Nanobody variants against Clostridium acetobutylicum CA_C1763

A phenylalanine in a loop of the UPF0102 protein CA_C1763, from Clostridium acetobutylicum, sat at the centre of the site studied in this ranked series of nanobody mutants. Every structure and outcome described here was computed, and none was measured at the bench.

Target sequence: MHRLNKKAGDYGEKAAEIYLKKSGYTILNRNFRCFLGEVDIIAKNKDYITFVEVKSRWSDTYGLPCEAVNYRKKLKIYRTAKYYIASKSLINYNFRFDVIEVILNHQNDSYDLKFIENAFQI

Starting nanobody: ELQLVESGGGLVQAGGSLTVSCAASGRSISNFVLGWSRQAPGKERELVAVIYNSGDTEYADTVKGRFTISRDNAKNTLYLQMNSLKPEDTAMYYCAANDVDDADDEYWGQGTQVTVSG

Structure prediction before any mutation:
């Protein structure tokens, strides 16, 4: 991953976390990893737990289609989520996989954010 | 501290079968999610199979129907039965484990080479 893309990812994950907190979610984990894969953000709202993939882009790439989470990435997220659920004994929750897309602006440190609930299912 | 040692790799003819094993020591594997990953030369490491502490299993599409993962908690050992082997299965096979209670508690073996000729 190029240095500029890494920096965009860091900013995007911060923006996503702030958005989720303002939207009433409790952040359970960030950058949860195991040998199966990784999940960017794990958050809870009432009886829902969501496993969130954050996609960040700089605004000078506008006009490109939002790239869908590919099948292999979905499997990694799903397997990692299943491990997380087992590790926390989460038995009375509804589970969801969401995507947050963040478009960052260099000039004024602003961003546009799109929260896509239930973005994929396995 | 959990230690993982793979064995059983070797040279096998295409269409053949092979079982690789992962012996664990230092701690019981009963509270671990276990898996096999493989890495072929010039490629990224990829998940082959996983067995959860519940007993549920999952497989990569490329091996589904040919490979079977299993665990024997009494023997503290993880297995991978590989059938209908193809040259594309040639790789270093690694055993991996994560403690269900602590995701930072992750362990890997040193690997065992499987080479499929033909």
């Amino acid at each position: 991953m190029h240095r500029l893309n890494k920096k965009a990812g860091d900013y995007g994950e911060k923006a996503a976390e702030i958005y989720l907190k303002k939207s009433g979610y409790t952040i359970l984990n960030r950058n949860f990893r195991c040998f199966l894969g990784e999940v960017d953000i794990i958050a809870k709202n009432k009886d829902y737990i969501t496993f969130v993939e954050v996609k960040s882009r700089w605004s000078d790439t506008y006009g490109l289609p939002c790239e869908a989470v590919n099948y292999r990435k979905k499997l990694k997220i799903y397997r990692t989520a299943k491990y997380y659920i087992a590790s926390k004994s989460l038995i009375n929750y509804n589970f969801r996989f969401d995507v947050i897309e963040v478009i960052l602006n260099h000039q004024n440190d602003s961003y546009d954010l799109k929260f896509i609930e239930n973005a994929f299912q396995i | 501290e959990l230690q993982l040692v793979e064995s059983g790799g070797g040279l096998v003819q295409a269409g053949g079968s092979l079982t690789v094993s992962c012996a664990a020591s230092g701690r019981s594997i009963s509270n671990f999610v276990l898996g096999w990953s493989r890495q072929a030369p010039g490629k990224e490491r990829e998940l082959v199979a996983v067995i959860y502490n519940s007993g549920d299993t999952e497989y990569a599409d490329t091996v589904k129907g040919r490979f079977t993962i299993s665990r024997d908690n009494a023997k503290n050992t993880l297995y991978l039965q590989m059938n209908s082997l193809k040259p594309e299965d040639t790789a270093m096979y690694y055993c991996a484990a994560n403690d269900v209670d602590d995701a930072d508690d992750e362990y890997w073996g040193q690997g065992t080479q499987v080479t499929v000729s033909g």

Residues were numbered sequentially along each chain, without an antibody scheme. At the start, target Phe35 was surrounded by nanobody Val33, Leu47, Val50, Ala96, Asn98, Glu106 and Trp108. Beside it lay target Leu36 and a helical surface bearing Arg79, Lys82, Tyr83, Ala86 and Ser87. All swaps were made in the nanobody, and each mutant was compared with the parent sequence, meaning the best design up to that point.

Swapping valine 50 to phenylalanine and tyrosine 59 to glutamine, both in CDR2, gave a mutant that scored far below the parent sequence. Val50 had rested against target Phe35 and Leu36, and the backbone of Tyr59 had hydrogen-bonded to target Arg79. The mutant could not be placed reliably. A ring at 50 may have crowded the target loop, but the swaps were not separated.

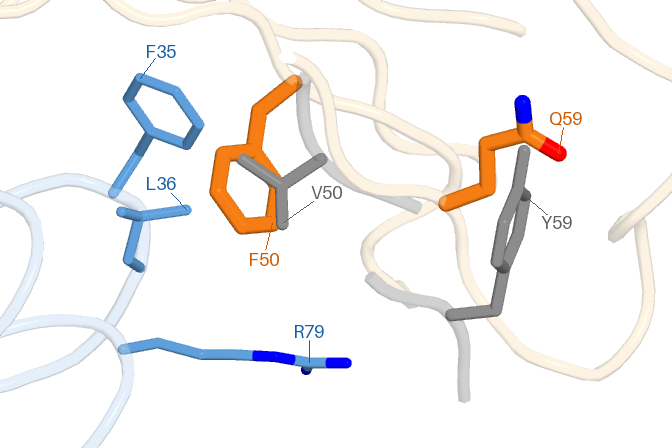
Valine 50 to phenylalanine and tyrosine 59 to glutamine, with old side chains in gray, new ones in orange, and target Phe35, Leu36 and Arg79 in blue. The close-ups each come from a single predicted structure, whose polar contacts are dashed; a bond that most other predictions lack is treated as absent in the text.

Tyrosine 52 to proline with glutamate 58 to asparagine also scored far below the parent. In CDR2, Tyr52 had touched target Leu36 and Lys82, while Glu58 had formed salt bridges with target Arg79 and Lys82. No dependable complex emerged, and the lost ring, the lost charge or proline's constrained backbone could each have contributed.

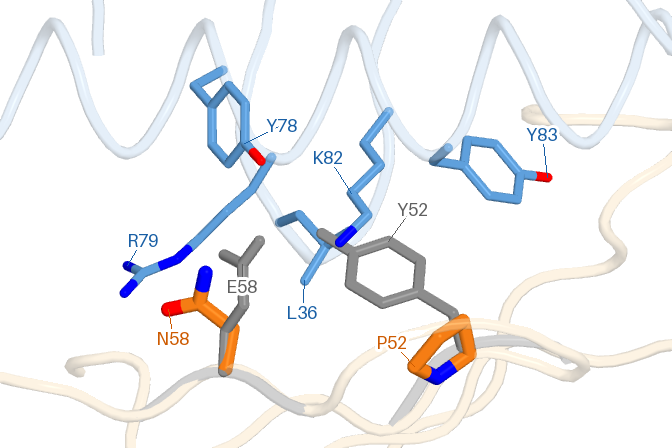
Tyrosine 52 to proline and glutamate 58 to asparagine, overlaid on the parent's pose near target Leu36, Arg79 and Lys82.

Tyrosine 59 to tryptophan scored far below the parent sequence and left the binding mode uncertain. The original bond to target Arg79 had used the backbone, which tryptophan also offered, so that contact did not explain the drop.

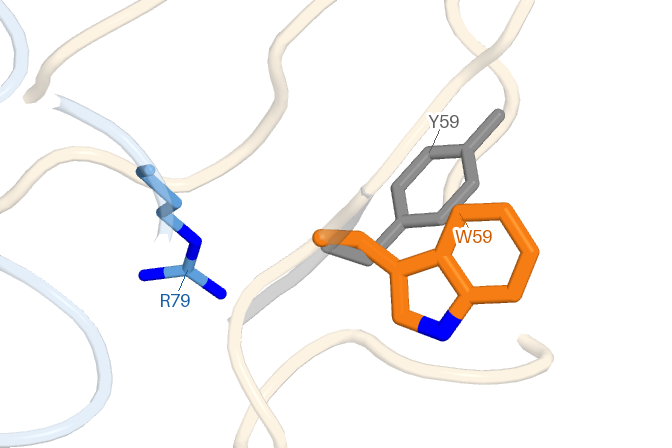
Tyrosine 59 to tryptophan, overlaid on the parent's pose beside target Arg79.

With glycine 35 to proline, in CDR1, the nanobody scored below its parent. This glycine had only grazed the target's Phe35, and the mutant had no trustworthy placement. Proline may have distorted the backbone or taken up space next to the target ring.

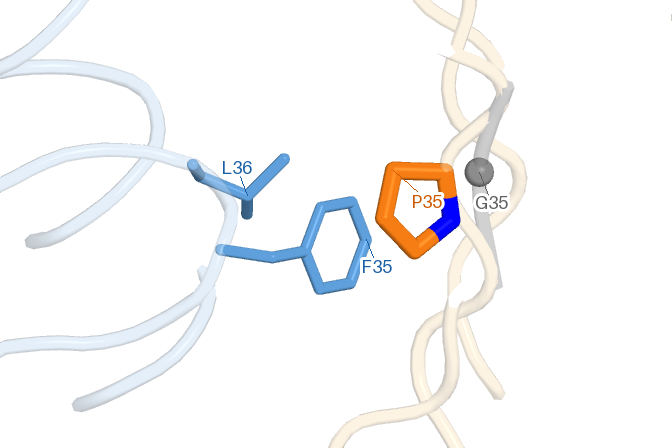
Nanobody glycine 35 to proline, overlaid on the parent's pose with target Phe35 and Leu36.

A mutant combining valine 33 to glycine in CDR1 and glutamate 106 to phenylalanine in CDR3 scored below the parent. Val33 had contacted target Phe35 and Tyr83, and Glu106 had lain against Phe35 while hydrogen-bonding to its backbone. Both swaps altered the surroundings of that ring, but the mutant's pose was unreliable and neither could be singled out.

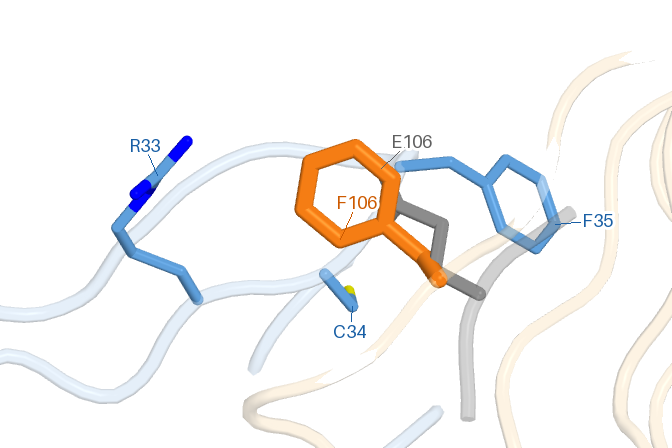
Glutamate 106 to phenylalanine beside target Arg33, Cys34 and Phe35.

Tyrosine 52 to glutamate scored below the parent sequence. It removed the ring that had met target Leu36 and Lys82, and no convincing complex was predicted. An acid near a lysine can look attractive, but this position seemed to need packing surface more than charge.

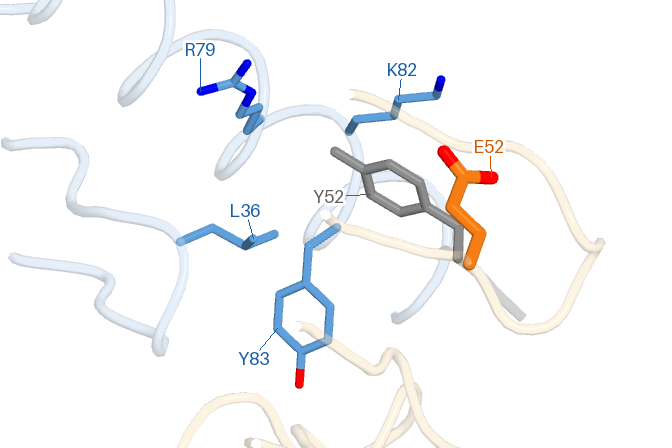
Tyrosine 52 to glutamate, overlaid on the parent's pose near target Leu36, Arg79, Lys82 and Tyr83.

Aspartate 99 to serine, in CDR3, scored above the parent and was carried forward. Both residues hydrogen-bonded to target Tyr83 through the backbone, so the contacts did not account for the gain. Removing a charge from a very acidic loop may have helped.

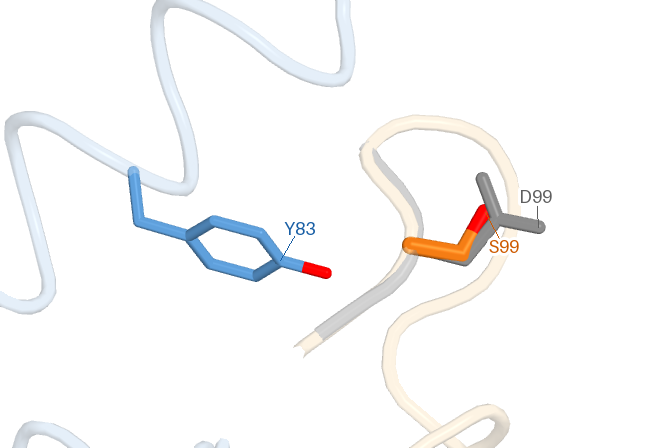
Aspartate 99 to serine beside target Tyr83.

On that background, glycine 35 to serine scored far below the parent sequence. The glycine's light touch on target Phe35 gave way to an uncertain pose. Together with the proline result, this suggested that the position had little room for any side chain.

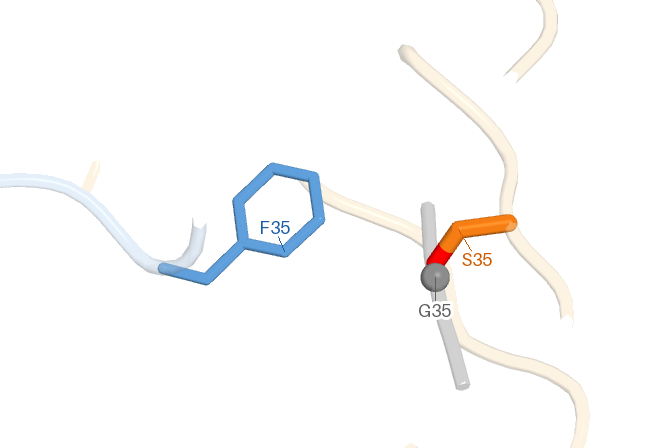
Nanobody glycine 35 to serine beside target Phe35.

The swap of valine 100 to leucine, in CDR3, scored above the parent and was kept alongside Ser99. Valine had reached only target Ser87, whereas leucine also lay against Tyr83 and Ala86. Its longer hydrophobic side chain probably covered this part of the helix more fully.

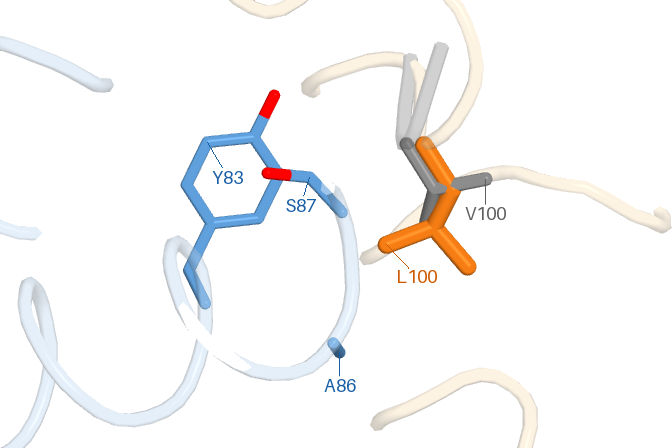
Valine 100 to leucine with target Tyr83, Ala86 and Ser87.

Glutamate 58 to tyrosine, paired with alanine 97 to leucine in CDR3, scored below the parent sequence. Tyr58 leaned on target Arg79 and hydrogen-bonded to it, but the salt bridges to Arg79 and Lys82 were gone. Residue 97 hardly met target Phe35 in either form. Nanobody Tyr52 gained a hydrogen bond to the Arg79 backbone, while Val50 lost target Phe35 and Asn98 lost target Cys34. The missing charge was a plausible cause, although Leu97 could have contributed.

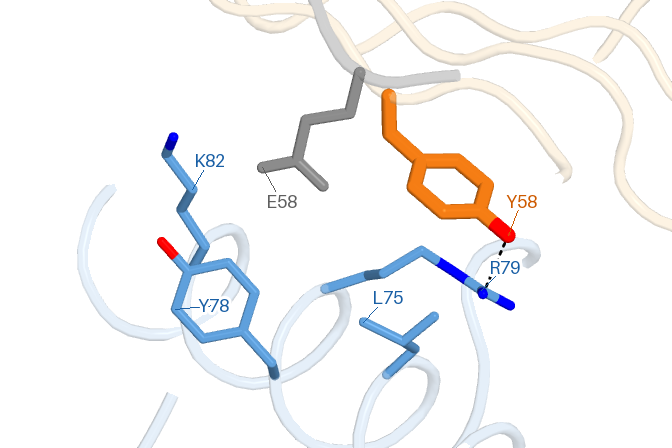
Glutamate 58 to tyrosine with target Leu75, Tyr78, Arg79 and Lys82.

Changing tyrosine 52 to tryptophan left the mutant scoring far below the parent. Tyrosine had by then been resting on target Lys82, and with tryptophan the nanobody could not be positioned with confidence. The double ring was perhaps too large for the space beside the helix.

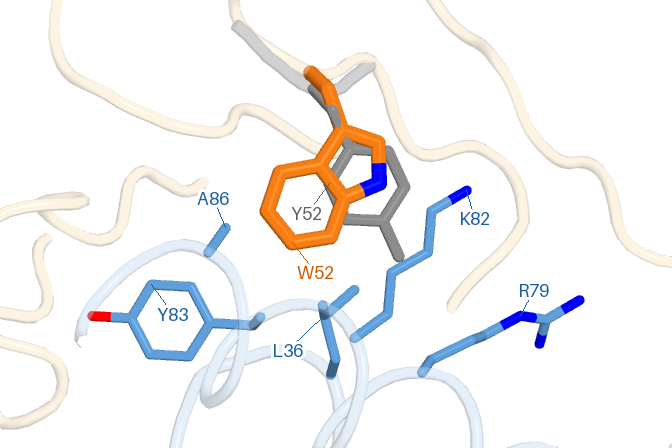
Tyrosine 52 to tryptophan, overlaid on the parent's pose near target Leu36, Lys82, Tyr83 and Ala86.

Serine 99 to isoleucine scored about level with the parent sequence, so serine stayed. The backbone bond to target Tyr83 persisted. Nanobody Asp102 gained a backbone hydrogen bond and Asp104 a salt bridge, both to target Lys88, while Ala103 lost target Phe32. The similar showing of two quite different neutral residues fitted the idea that shedding aspartate's charge had been what mattered.

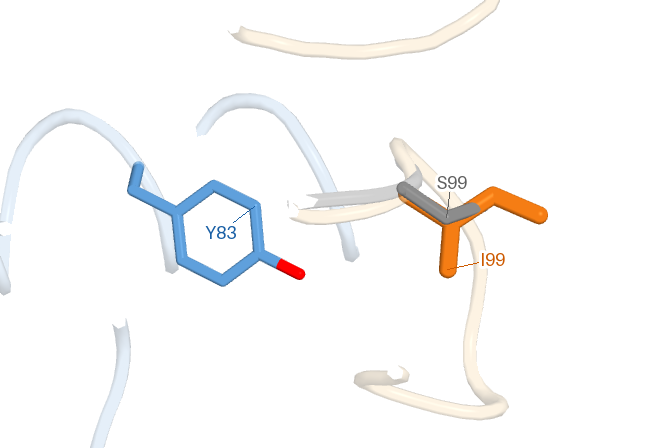
Serine 99 to isoleucine beside target Tyr83.

Valine 33 to glycine, this time alone, scored far below the parent. Glycine scarcely reached target Phe35 and Tyr83, both of which valine had pressed against. Nanobody Tyr52 picked up target Tyr83 and Ala86, but Leu100 lost Ala86 and Glu106 lost target Cys34. Valine appeared to fill an important hydrophobic gap between the target's loop and helix.

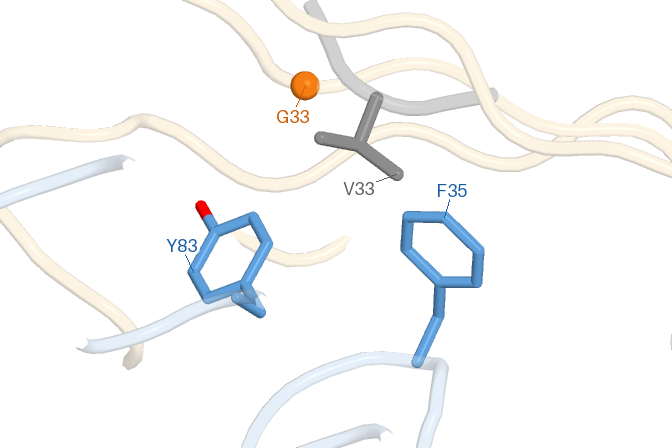
Valine 33 to glycine with target Phe35 and Tyr83.

Together, tyrosine 52 to phenylalanine and glutamate 58 to aspartate scored above the parent sequence, and both were retained. Phe52 kept the contact with target Lys82 and added Tyr83. The shorter Asp58 held the salt bridge to target Arg79 but gave up the one to Lys82. Preserving a ring and an acid while trimming each may have improved the fit, though neither swap was tested alone.

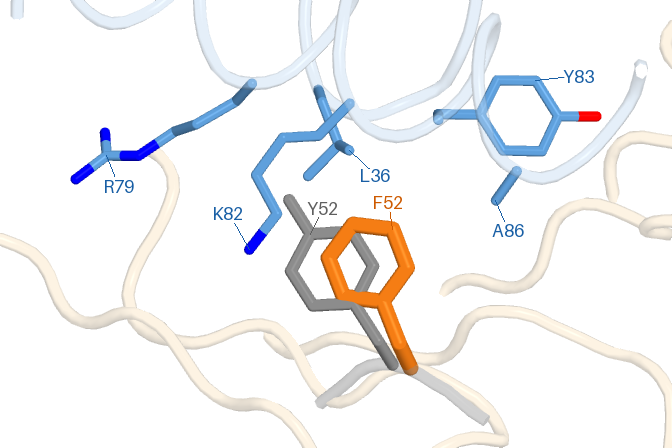
Tyrosine 52 to phenylalanine with target Leu36, Arg79, Lys82, Tyr83 and Ala86.

Tyrosine 59 to phenylalanine scored about the same as the new parent and was not kept. The backbone bond to target Arg79 was unchanged. The hydroxyl seemed dispensable, whereas the earlier tryptophan result suggested a limit on ring size.

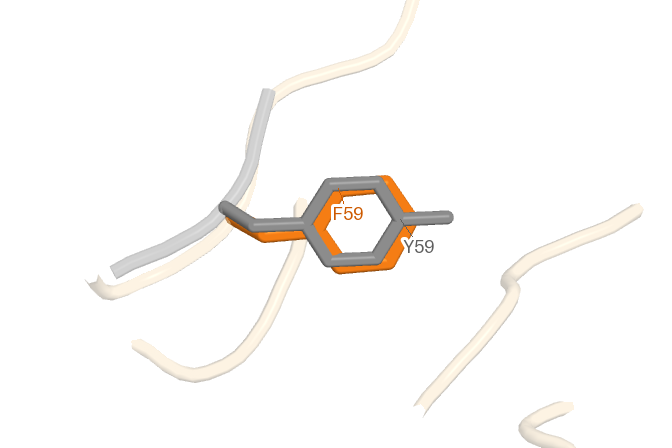
Tyrosine 59 to phenylalanine, with no target residue near enough to be drawn.

The mutant carrying alanine 103 to proline, in CDR3, scored on a par with the parent, and alanine remained. Proline still touched target Phe32 but no longer Tyr83. Either that contact counted for little or a stiffer loop made up for it.

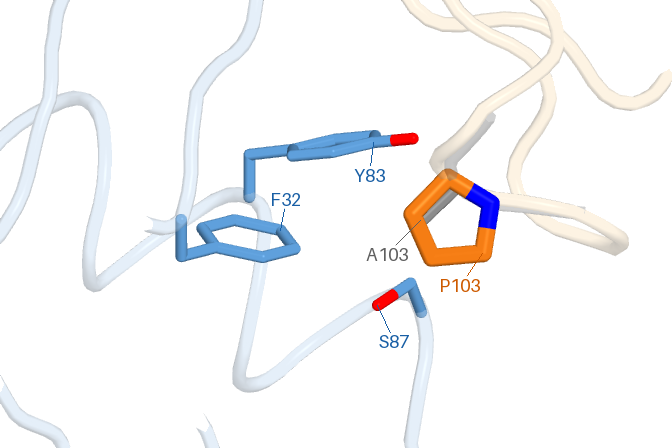
Alanine 103 to proline with target Phe32, Tyr83 and Ser87.

Leucine 34 to isoleucine, in CDR1, scored roughly even with the parent sequence and was not adopted. Either residue merely brushed target Phe35. Nanobody Phe52 gained target Leu36 as Leu100 lost target Tyr83, changes that may have offset each other.

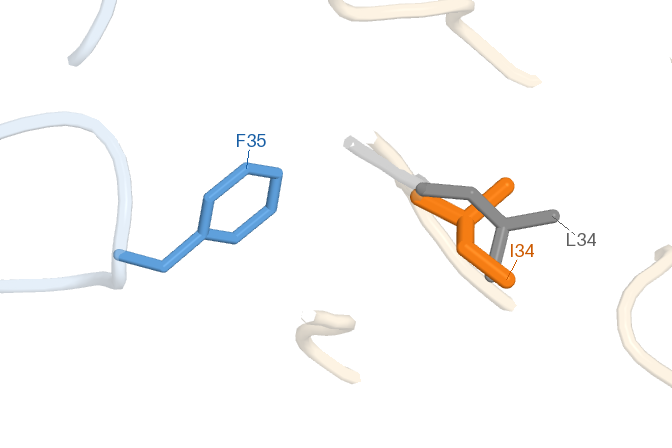
Nanobody leucine 34 to isoleucine beside target Phe35.

Aspartate 58 to proline scored far below the parent. The acid that had paired with target Arg79 was removed, and no reliable pose remained. Proline may also have disturbed the backbone next to nanobody Tyr59, which had bonded to the same arginine.

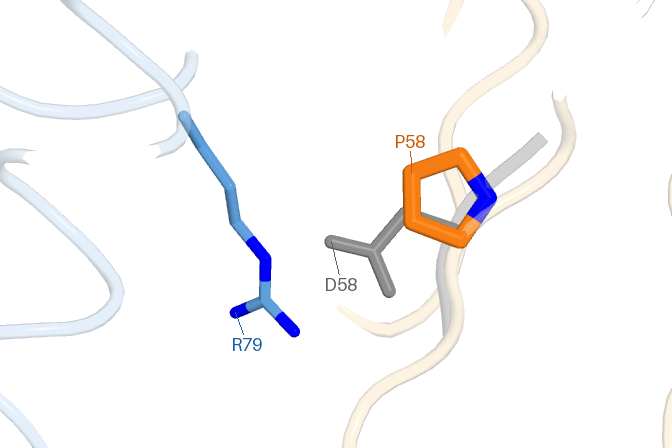
Aspartate 58 to proline, overlaid on the parent's pose beside target Arg79.

With alanine 96 to tryptophan, at the base of CDR3, the mutant scored far below the parent sequence. Tryptophan kept alanine's contact with target Phe35 and added Leu36. Nanobody Asp58 gained packing against target Arg79 and a salt bridge to Lys82, and Ala103 reached target Cys34. However, nanobody Val33, Leu47 and Val50 all lost Phe35. The bulky side chain seemed to push the target ring away from its pocket walls, a cost the new contacts did not repay.

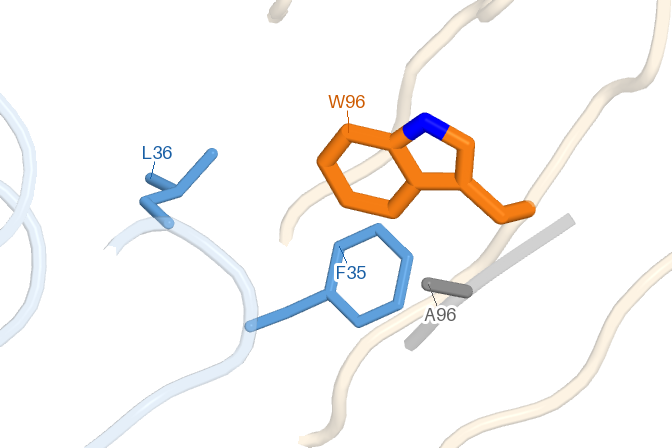
Alanine 96 to tryptophan with target Phe35 and Leu36.

The best design overall combined tyrosine 52 to phenylalanine, glutamate 58 to aspartate, aspartate 99 to serine and valine 100 to leucine. It scored far above the starting nanobody and had a confidently predicted interface, in which nanobody Asp56 supplied a salt bridge to target Lys82.

Final nanobody: ELQLVESGGGLVQAGGSLTVSCAASGRSISNFVLGWSRQAPGKERELVAVIFNSGDTDYADTVKGRFTISRDNAKNTLYLQMNSLKPEDTAMYYCAANSLDDADDEYWGQGTQVTVSG

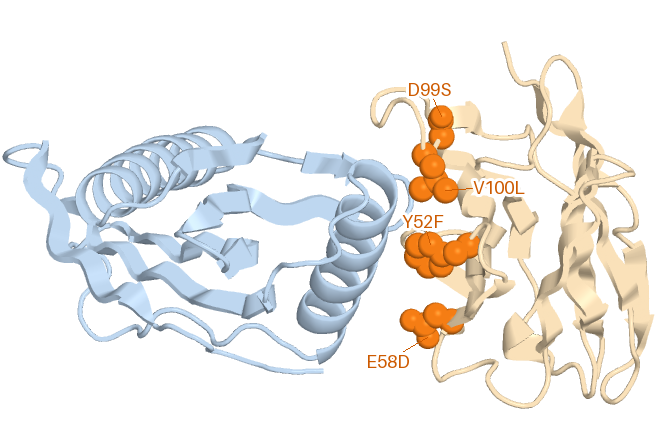
The whole final complex, with the target in pale blue, the nanobody in pale orange and the side chains that differ from the start as orange spheres.

The predictions favored a binder with a well-lined but unobstructed pocket for target Phe35. Nanobody Val33, Leu47, Val50 and Trp108 provided hydrophobic walls, Gly35 and Ala96 stayed small, and Asn98 and Glu106 hydrogen-bonded to the target backbone. Along the helix, they favored a single aromatic ring at nanobody position 52 against target Lys82 and Tyr83, an acid at 58 facing target Arg79, and leucine at 100 across target Tyr83, Ala86 and Ser87. Nanobody positions 59 and 99 made contact through their backbones, and did best with tyrosine or phenylalanine at 59 and a neutral residue at 99. For predicted binding, the changes to avoid were removing the side chain at 33, adding one at 35, placing tryptophan at 52, 59 or 96, and giving up the ring at 52 or the acid at 58.